Side-chain choices in a minibinder for a Kickxellaceae J domain-containing protein

A leucine flanked by glutamates stands out on the first helix of the target, a J domain-containing protein from Kickxellaceae. Helices 1 and 3 of a 93-residue minibinder converge on it. Every structure here is a prediction, and effects on binding are computed from those structures, not measured.

Target sequence: MSVHEANDVERLLKHEETQLSRQTEVERIMSLSMLDPFAILSLPLTCTPQDVKLAYRSKSRLIHPDKTTHANAREAFERLKKAETELMDDEKRKSILTMVDEAKRELAVEWTKEVESGKRQEFDVVSKEFEKAAMEKYRAIMVDIEWRRRQRVKQEMAAEGAAASKREEEVKEKKRKRDEEKAWEDKREERVSSWRNFQKKSKKSKKSKGAKSSATPSSK

Starting binder: SSSSRRQRIFSLFDNAADRVFDRLFSSSSSSDDDDDDDLRRRWRRRIPSFFRGVSRRTRDRLDDDEDLSALIYDLRKHLRRLVREFLRRRRSS

Computed backbone of the complex, before any changes:
């Protein structure tokens, strides 16, 4: 292998390592929940706003859609932007941290009961294992909250659609009745003439089978 | 659901490694050095088989996303090491 061929292999190796780093980061971001923007930016819960900005700059440059061919690069990039926006919003960041703290308190109660019953070994609330489980609980709580919200919206939209359809049917029925009434009135002279002619024929009728007029309105 | 993230990541690595190995072992027959041809032939057979074996064993052990990222980093290091070792041996043979 020539020196030029060896240099080309080294160049390709560096290129493939860089592309693999970009593509695996896209896969990581796409696997995460938008409920946890700290995880998306790979930041601890104790991070500062400056940490958020630096992480966003670094990761967005890594996965920029112009630098990678991954099909989900655009979506992963938008997830990074949304995560940065949420963590830079003091009210949203505080809300997330409050909910995480609530999940931590609930999990600590659950695990303490399990330790007391002998089902779990003693644990430390600052351990990596506890924090991982607490974030899983937080996400489960938030998924349930979002699922309940979506069910309410579905029920509200169905009720609004049913009401709108009912109003449309009422308008169509009123218009149909008015059109029928007008058609009936426009043809009054023809009906009067037809009854007079029928009456003349019935004086000489050989049978009464024509007397079975549809006097009752046919709904069918 | 779509294929697992783990399977997709291993596919990305395998494809990248295959491209590097294809370039590494694409032969130019213009060389008159028989020792270079022998070395290239031996490594062409062994390097891809090694990476397939490692990747399979590692796939069986992974359950955690953090472990998956660390593994891919280690596999990249192994690929880099093997390619550079092969290139070094070609100059010394």
């Amino acid at each position: 292998m020539s020196v030029h061929e060896a240099n080309d292999v080294e160049r390709l190796l560096k290129h493939e390592e860089t592309q693999l780093s970009r593509q695996t980061e896209v896969e990581r971001i796409m696997s995460l929940s938008m409920l946890d923007p700290f995880a998306i930016l790979s930041l601890p819960l104790t991070c500062t706003p400056q940490d958020v900005k630096l992480a966003y700059r670094s990761k967005s440059r890594l996965i920029h859609p112009d630098k990678t061919t991954h099909a989900n690069a655009r979506e992963a990039f938008e997830r990074l932007k949304k995560a940065e926006t949420e963590l830079m919003d003091d009210e949203k960041r505080k809300s997330i941290l409050t909910m995480v703290d609530e999940a931590k308190r609930e999990l600590a109660v659950e695990w303490t009961k399990e330790v007391e019953s002998g089902k779990r070994q003693e644990f430390d609330v600052v351990s990596k294992e506890f924090e991982k489980a607490a974030m899983e609980k937080y996400r489960a709580i938030m998924v349930d909250i979002e699922w309940r919200r979506r069910q309410r919206v579905k029920q509200e939209m169905a009720a609004e659609g049913a009401a709108a359809s009912k109003r449309e049917e009422e308008v169509k029925e009123k218009k149909r009745k008015r059109d029928e009434e007008k058609a009936w009135e426009d043809k009054r002279e023809e009906r009067v003439s037809s009854w007079r002619n029928f009456q003349k024929k019935s004086k000489k009728s050989k049978k009464s089978k024509g007397a079975k007029s549809s006097a009752t309105p046919s709904s069918k | 659901s779509s294929s697992s993230r783990r399977q997709r990541i291993f596919s990305l690595f395998d494809n990248a490694a295959d491209r590097v190995f294809d370039r590494l072992f694409s032969s130019s027959s213009s060389s008159d050095d028989d020792d270079d041809d022998d070395l290239r032939r031996r490594w062409r057979r062994r390097i891809p088989s090694f990476f397939r074996g490692v990747s399979r064993r590692t796939r069986d052990r992974l359950d955690d996303d953090e472990d998956l990222s660390a593994l891919i980093y280690d596999l990249r290091k192994h690929l880099r090491r093997l390619v550079r070792e092969f290139l070094r041996r070609r100059r010394s043979s």

The leucine is the target's Leu13, and its acidic neighbors are Glu10, Glu16 and Glu17. All mutations are in the binder. Each candidate is built from and compared with the current lead, initially the starting design.

1. Arginine in place of Leu87 with methionine in place of Arg91, both in helix 3, is predicted to be strongly deleterious. Arg87 reaches target Val9 and pairs with Glu10, while Met91 takes over the leucine's contacts with Met1 and Ala6. The binder's Arg84 and Arg23 lose their salt bridges, which may outweigh the new one.

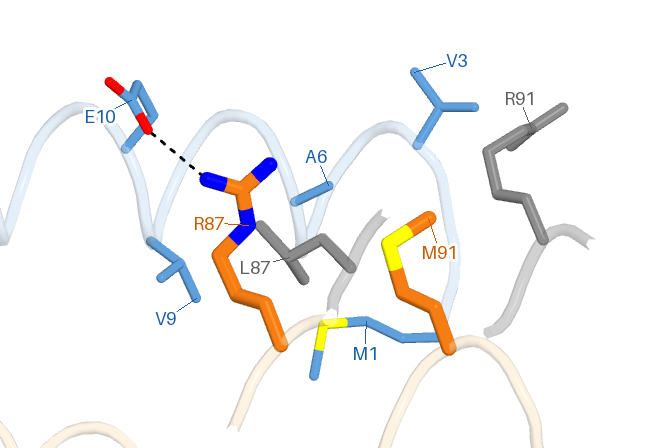
Arginine in place of Leu87 and methionine in place of Arg91 near target Met1, Ala6, Val9 and Glu10, with old side chains gray, new ones orange and target residues blue. These views use one predicted model apiece and draw its polar contacts as dashes; a bond that most other predictions lack is treated as absent in the text.

2. With lysine in place of Arg8 (helix 1) and alanine in place of Arg76 (helix 3), the candidate scores far below the lead. Arg8 forms a salt bridge with target Glu27, whereas Arg76 only grazes Glu17, Leu20 and Ser21. The variant cannot be placed reliably, so the cause is unclear.

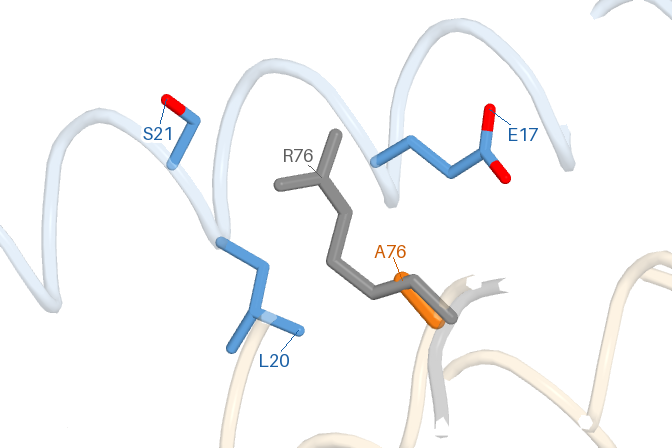
Alanine in place of Arg76, overlaid on the lead's pose, near target Glu17, Leu20 and Ser21.

3. Lysine in place of Arg8 and leucine in place of Ala16, both in helix 1, are predicted to diminish binding sharply. Lys8 touches target Glu27 without a salt bridge. Leu16 keeps alanine's contact with Glu16 and adds Leu20, but its bulk may be awkward between closely spaced helices.

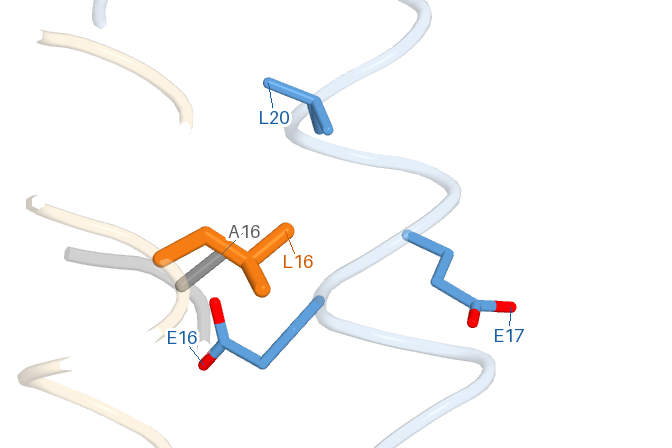
Leucine in place of Ala16 beside target Glu16, Glu17 and Leu20.

4. Asparagine in place of Arg8 plus phenylalanine in place of Leu24, in helix 1, is expected to give a much weaker binder. The pair removes a charge facing target Glu27 and enlarges the side chain resting on Val9. No dependable binding geometry emerges to show which matters.

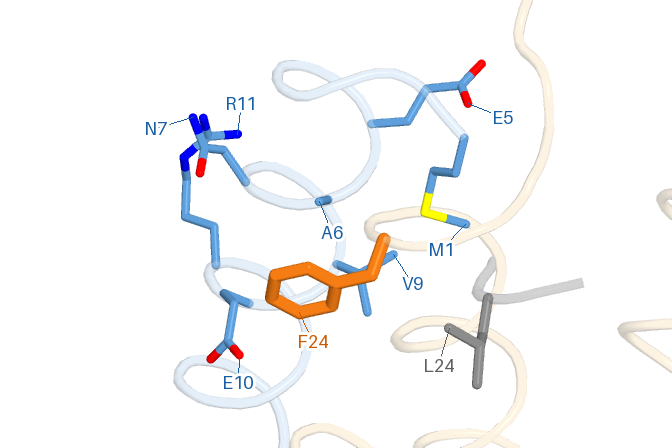
Phenylalanine in place of Leu24, overlaid on the lead's pose, near target Ala6, Val9 and Glu10.

5. In helix 3, tyrosine in place of Arg80 and glutamine in place of Arg90 are predicted to destabilize the complex greatly. Arg90 touches target Met1, while Arg80 both covers Leu13 and pairs with Glu17, a double role tyrosine cannot fill. That explanation is tentative, since the variant's placement is uncertain.

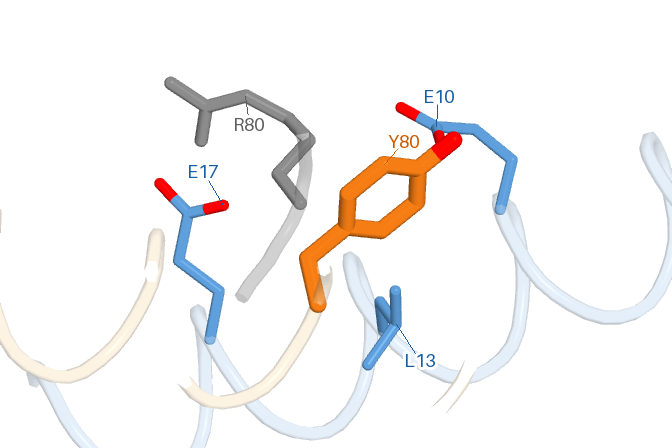
Tyrosine in place of Arg80 near target Glu10, Leu13 and Glu17.

6. Glutamine in place of Arg5 with isoleucine in place of Phe13, both in helix 1, scores far below the lead. Gln5 preserves the hydrogen bond to target Ser31, and Ile13 still meets Leu20. However, the binder's Ala16 leaves target Glu16 and its Arg23 leaves target Asp8, suggesting a disturbed fit along the helix.

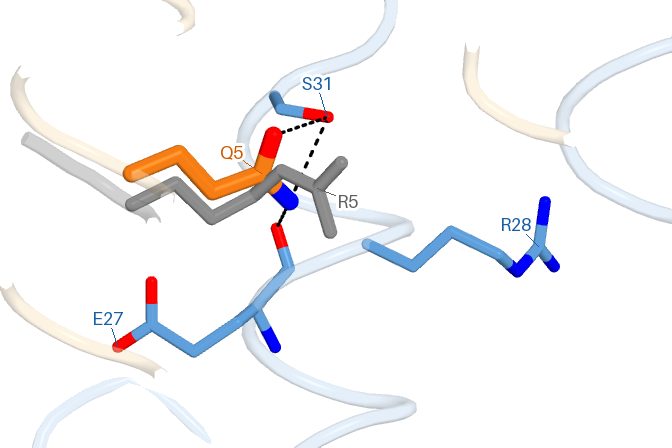
Glutamine in place of Arg5 near target Glu27, Arg28 and Ser31.

7. Leucine in place of Phe13 (helix 1) and lysine in place of Arg91 (helix 3) are predicted to be deleterious. Neither side chain at 91 holds a lasting target contact. The new leucine still touches target Leu20, but the same Ala16 and Arg23 contacts vanish, as does the salt bridge from binder Glu66 to target Lys128. The aromatic ring may help seat helix 1.

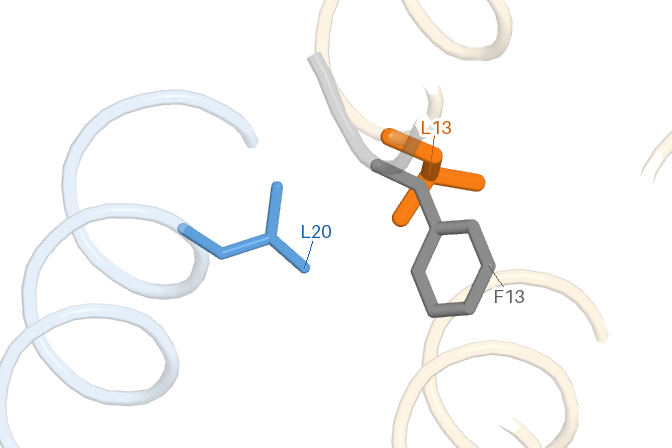
Leucine in place of Phe13 beside target Leu20.

8. A candidate with phenylalanine in place of Leu12 and tyrosine in place of Phe13 is expected to bind far more weakly. The original helix 1 residues lie against target Gln23 and Leu20, respectively. Extra bulk and a hydroxyl might crowd this patch, though the modelled arrangement is too uncertain to tell.

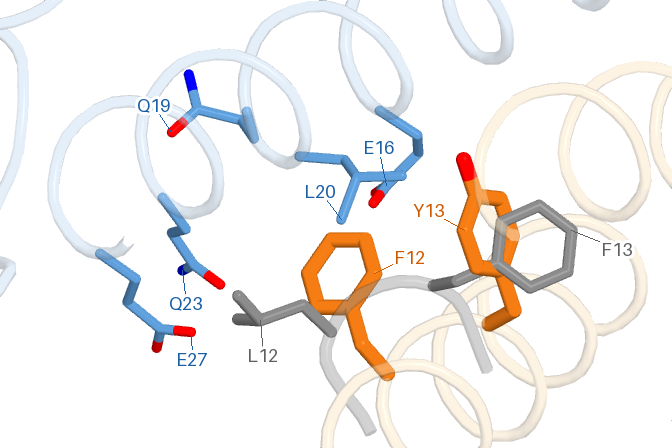
Phenylalanine in place of Leu12 and tyrosine in place of Phe13 near target Leu20, Gln23 and Glu27.

9. Tyrosine in place of Arg8 together with leucine in place of Arg19 is predicted to be highly deleterious. These helix 1 arginines pair with target Glu27 and Glu16, and neither replacement is charged. Poorer charge matching is plausible, but there is no trustworthy complex to inspect.

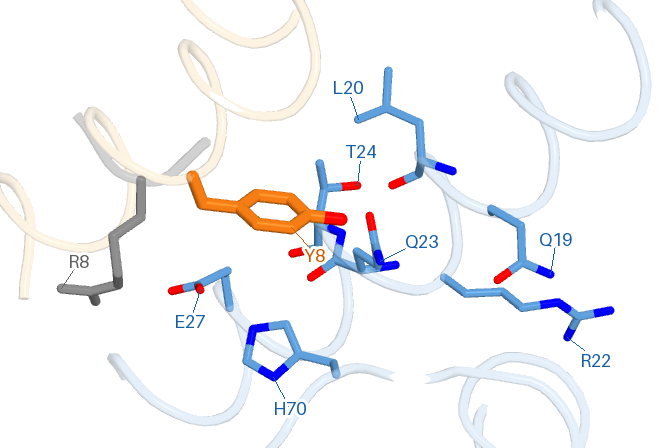
Tyrosine in place of Arg8, overlaid on the lead's pose, near target Gln23, Thr24 and Glu27.

10. Asparagine in place of Arg8 (helix 1) with leucine in place of Arg90 (helix 3) is predicted to be neutral, and the lead stays. The new residues still touch target Glu27 and Met1, respectively, and binder Asp36 gains a hydrogen bond to Met1's backbone. The Arg8 salt bridge therefore looks dispensable, which casts suspicion on Phe24 in candidate 4.

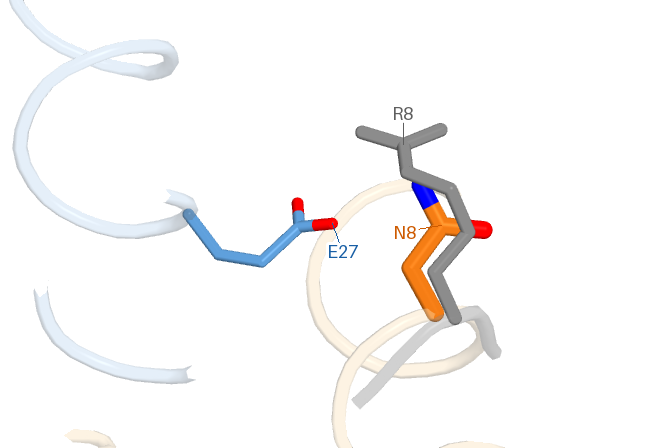
Asparagine in place of Arg8 beside target Glu27.

11. Lysine in place of Leu12 and alanine in place of Val20, in helix 1, are predicted to diminish binding severely. The lysine puts a charge where leucine meets target Gln23, and alanine shortens a side chain that spans target Leu12, Leu13 and Glu16. Lost nonpolar packing may be responsible, but the variant's position is unresolved.

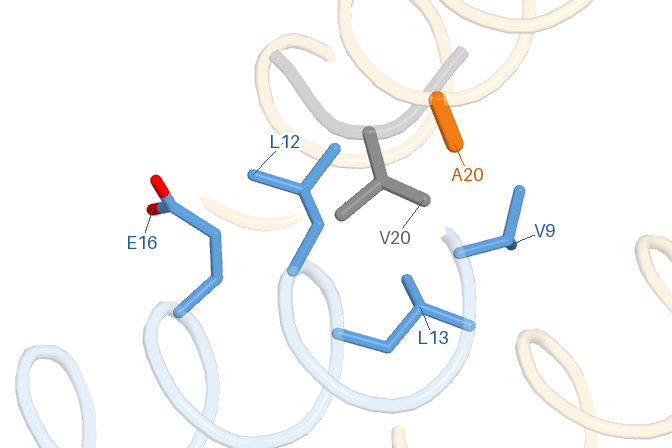
Alanine in place of Val20 near target Val9, Leu12, Leu13 and Glu16.

12. Valine in place of Arg8 (helix 1) with tyrosine in place of Arg84 (helix 3) is predicted to boost binding, and both mutations enter the lead. Tyr84 trades a salt bridge with target Glu10 for a hydrogen bond and lays its ring against Val9 and Leu13, which plausibly suits this mixed polar and greasy patch. Val8 keeps touching target Glu27, and as the binder shifts, its Arg5 takes over the salt bridge there.

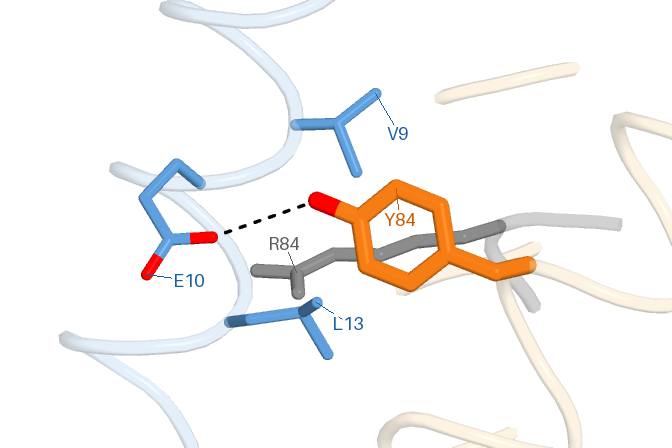
Tyrosine in place of Arg84 near target Val9, Glu10 and Leu13, with the earlier binder overlaid on the new pose.

13. Leucine in place of Arg5 and alanine in place of Arg23, both in helix 1, are predicted to stabilize the complex, and this candidate becomes the current lead. Leu5 gives up the salt bridge and nestles against target Glu27, Arg28 and Ser31, perhaps fitting better than a positive charge beside Arg28. Ala23 retains contact with target Leu12. In a binder loop, Asp63 now pairs with target Lys132, and Asp64 switches to Lys128. Neither mutation can be credited alone.

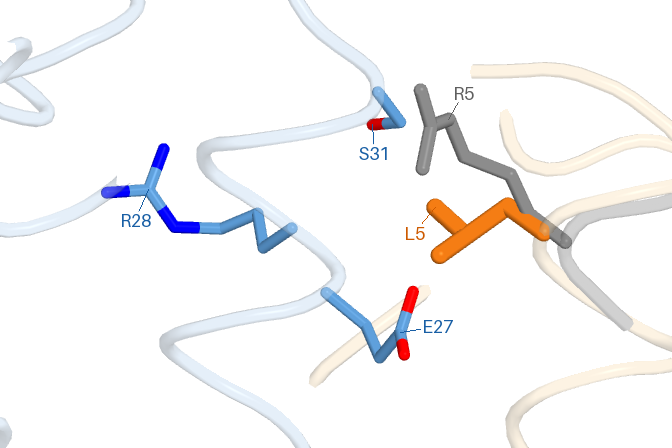
Leucine in place of Arg5 near target Glu27, Arg28 and Ser31, with the earlier binder overlaid on the new pose.

14. Serine in place of Ala16 (helix 1) with isoleucine in place of Leu68 (helix 3) scores below the lead. Ser16 exchanges alanine's present contact with target Leu20 for a hydrogen bond to Glu16, and Ile68 only brushes Arg28, where leucine sits firmly. The polar gain apparently fails to repay the lost packing.

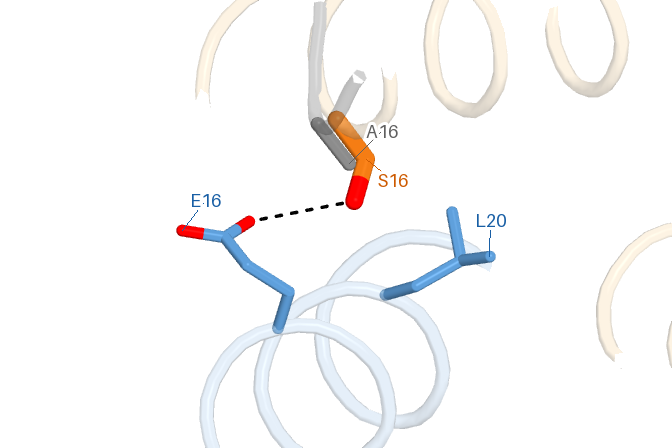
Serine in place of Ala16 near target Glu16 and Leu20.

15. Glutamate in place of Ala16 (helix 1) and phenylalanine in place of Asp65 (helix 3) are predicted to destabilize the complex markedly. The new glutamate hydrogen-bonds to the backbone of target Glu17 but sits near target Glu16, where repulsion is likely. Phe65 forfeits the hydrogen bond to target Ser42, and the binder's Asp63 and Arg76 lose salt bridges.

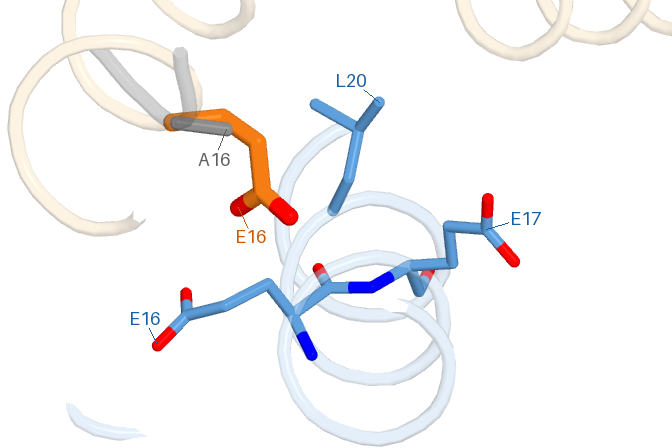
Glutamate in place of Ala16 near target Glu16, Glu17 and Leu20.

16. With methionine in place of Leu12 (helix 1) and arginine in place of Tyr84 (helix 3), a weaker binder is expected. Met12 keeps leucine's contacts with target Gln23 and Thr24 and adds Glu27. The restored arginine finds no stable partner, abandoning target Val9, Glu10 and Leu13. This supports a role for the tyrosine without isolating it.

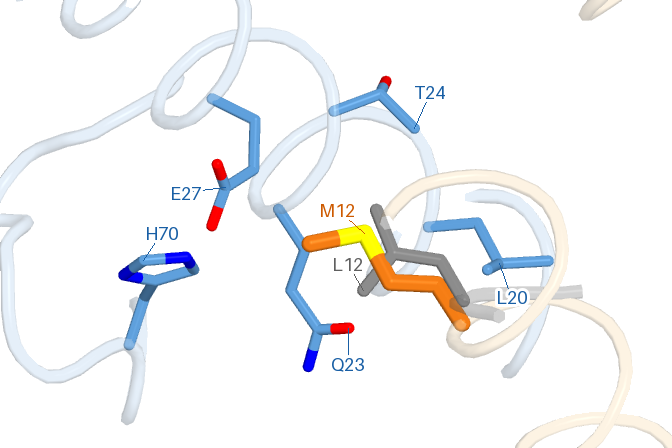
Methionine in place of Leu12 near target Gln23, Thr24 and Glu27.

17. Leucine in place of Phe13 and asparagine in place of Arg19, in helix 1, are predicted to be very deleterious. The leucine scarcely reaches target Leu20, which also loses contact with binder Ala16. Asn19 offers target Glu16 a hydrogen bond instead of a salt bridge. Both changes probably loosen the middle of the helix.

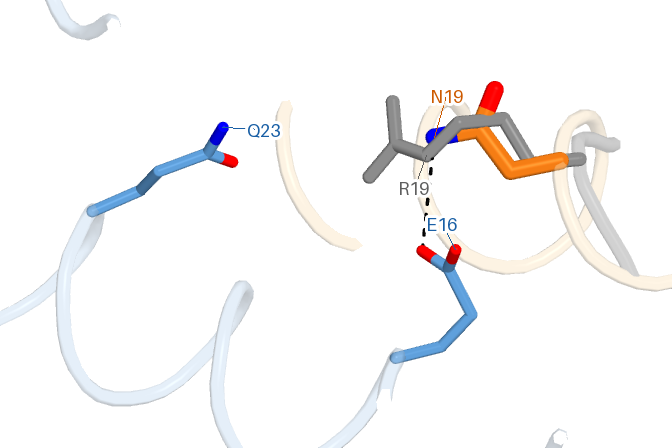
Asparagine in place of Arg19 near target Glu16 and Gln23.

The best design overall is candidate 13, which carries Leu5, Val8, Ala23 and Tyr84. Its interface is modelled with confidence, and it is predicted to bind far better than the start.

Final binder: SSSSLRQVIFSLFDNAADRVFDALFSSSSSSDDDDDDDLRRRWRRRIPSFFRGVSRRTRDRLDDDEDLSALIYDLRKHLRRLVYEFLRRRRSS

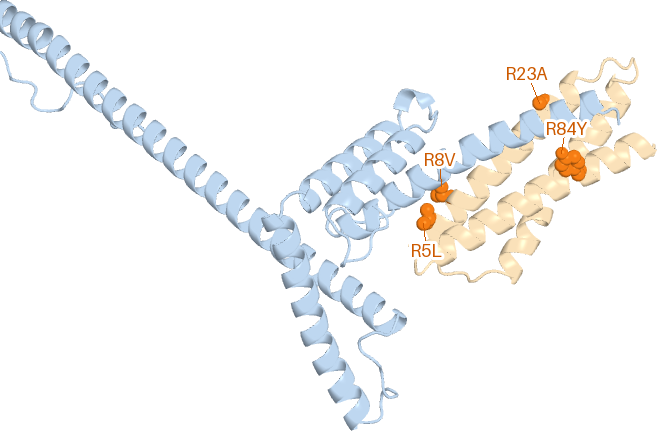
The final complex, with the target pale blue, the binder pale orange and side chains that differ from the start as orange spheres.

The predictions favor nonpolar cover along the target's first helix, though paired mutations make each preference an inference. Binder Phe13 and a small Ala16 suit target Leu20, while binder Leu12 meets Gln23 and Thr24, and Val20 meets target Leu12. Binder Val83 and Tyr84 cover target Leu13, with the tyrosine also hydrogen-bonding to Glu10. Uncharged side chains serve well at binder positions 5, 8 and 23.

Charge is favored where it has a partner: binder Arg19 at target Glu16, Arg76 and Arg80 at Glu17, and the binder's Asp63, Asp64 and Glu66 at target Lys128 and Lys132. The predictions argue against enlarging or charging binder position 16, replacing Phe13 or Leu12, and removing the charge of Arg19 or Arg80.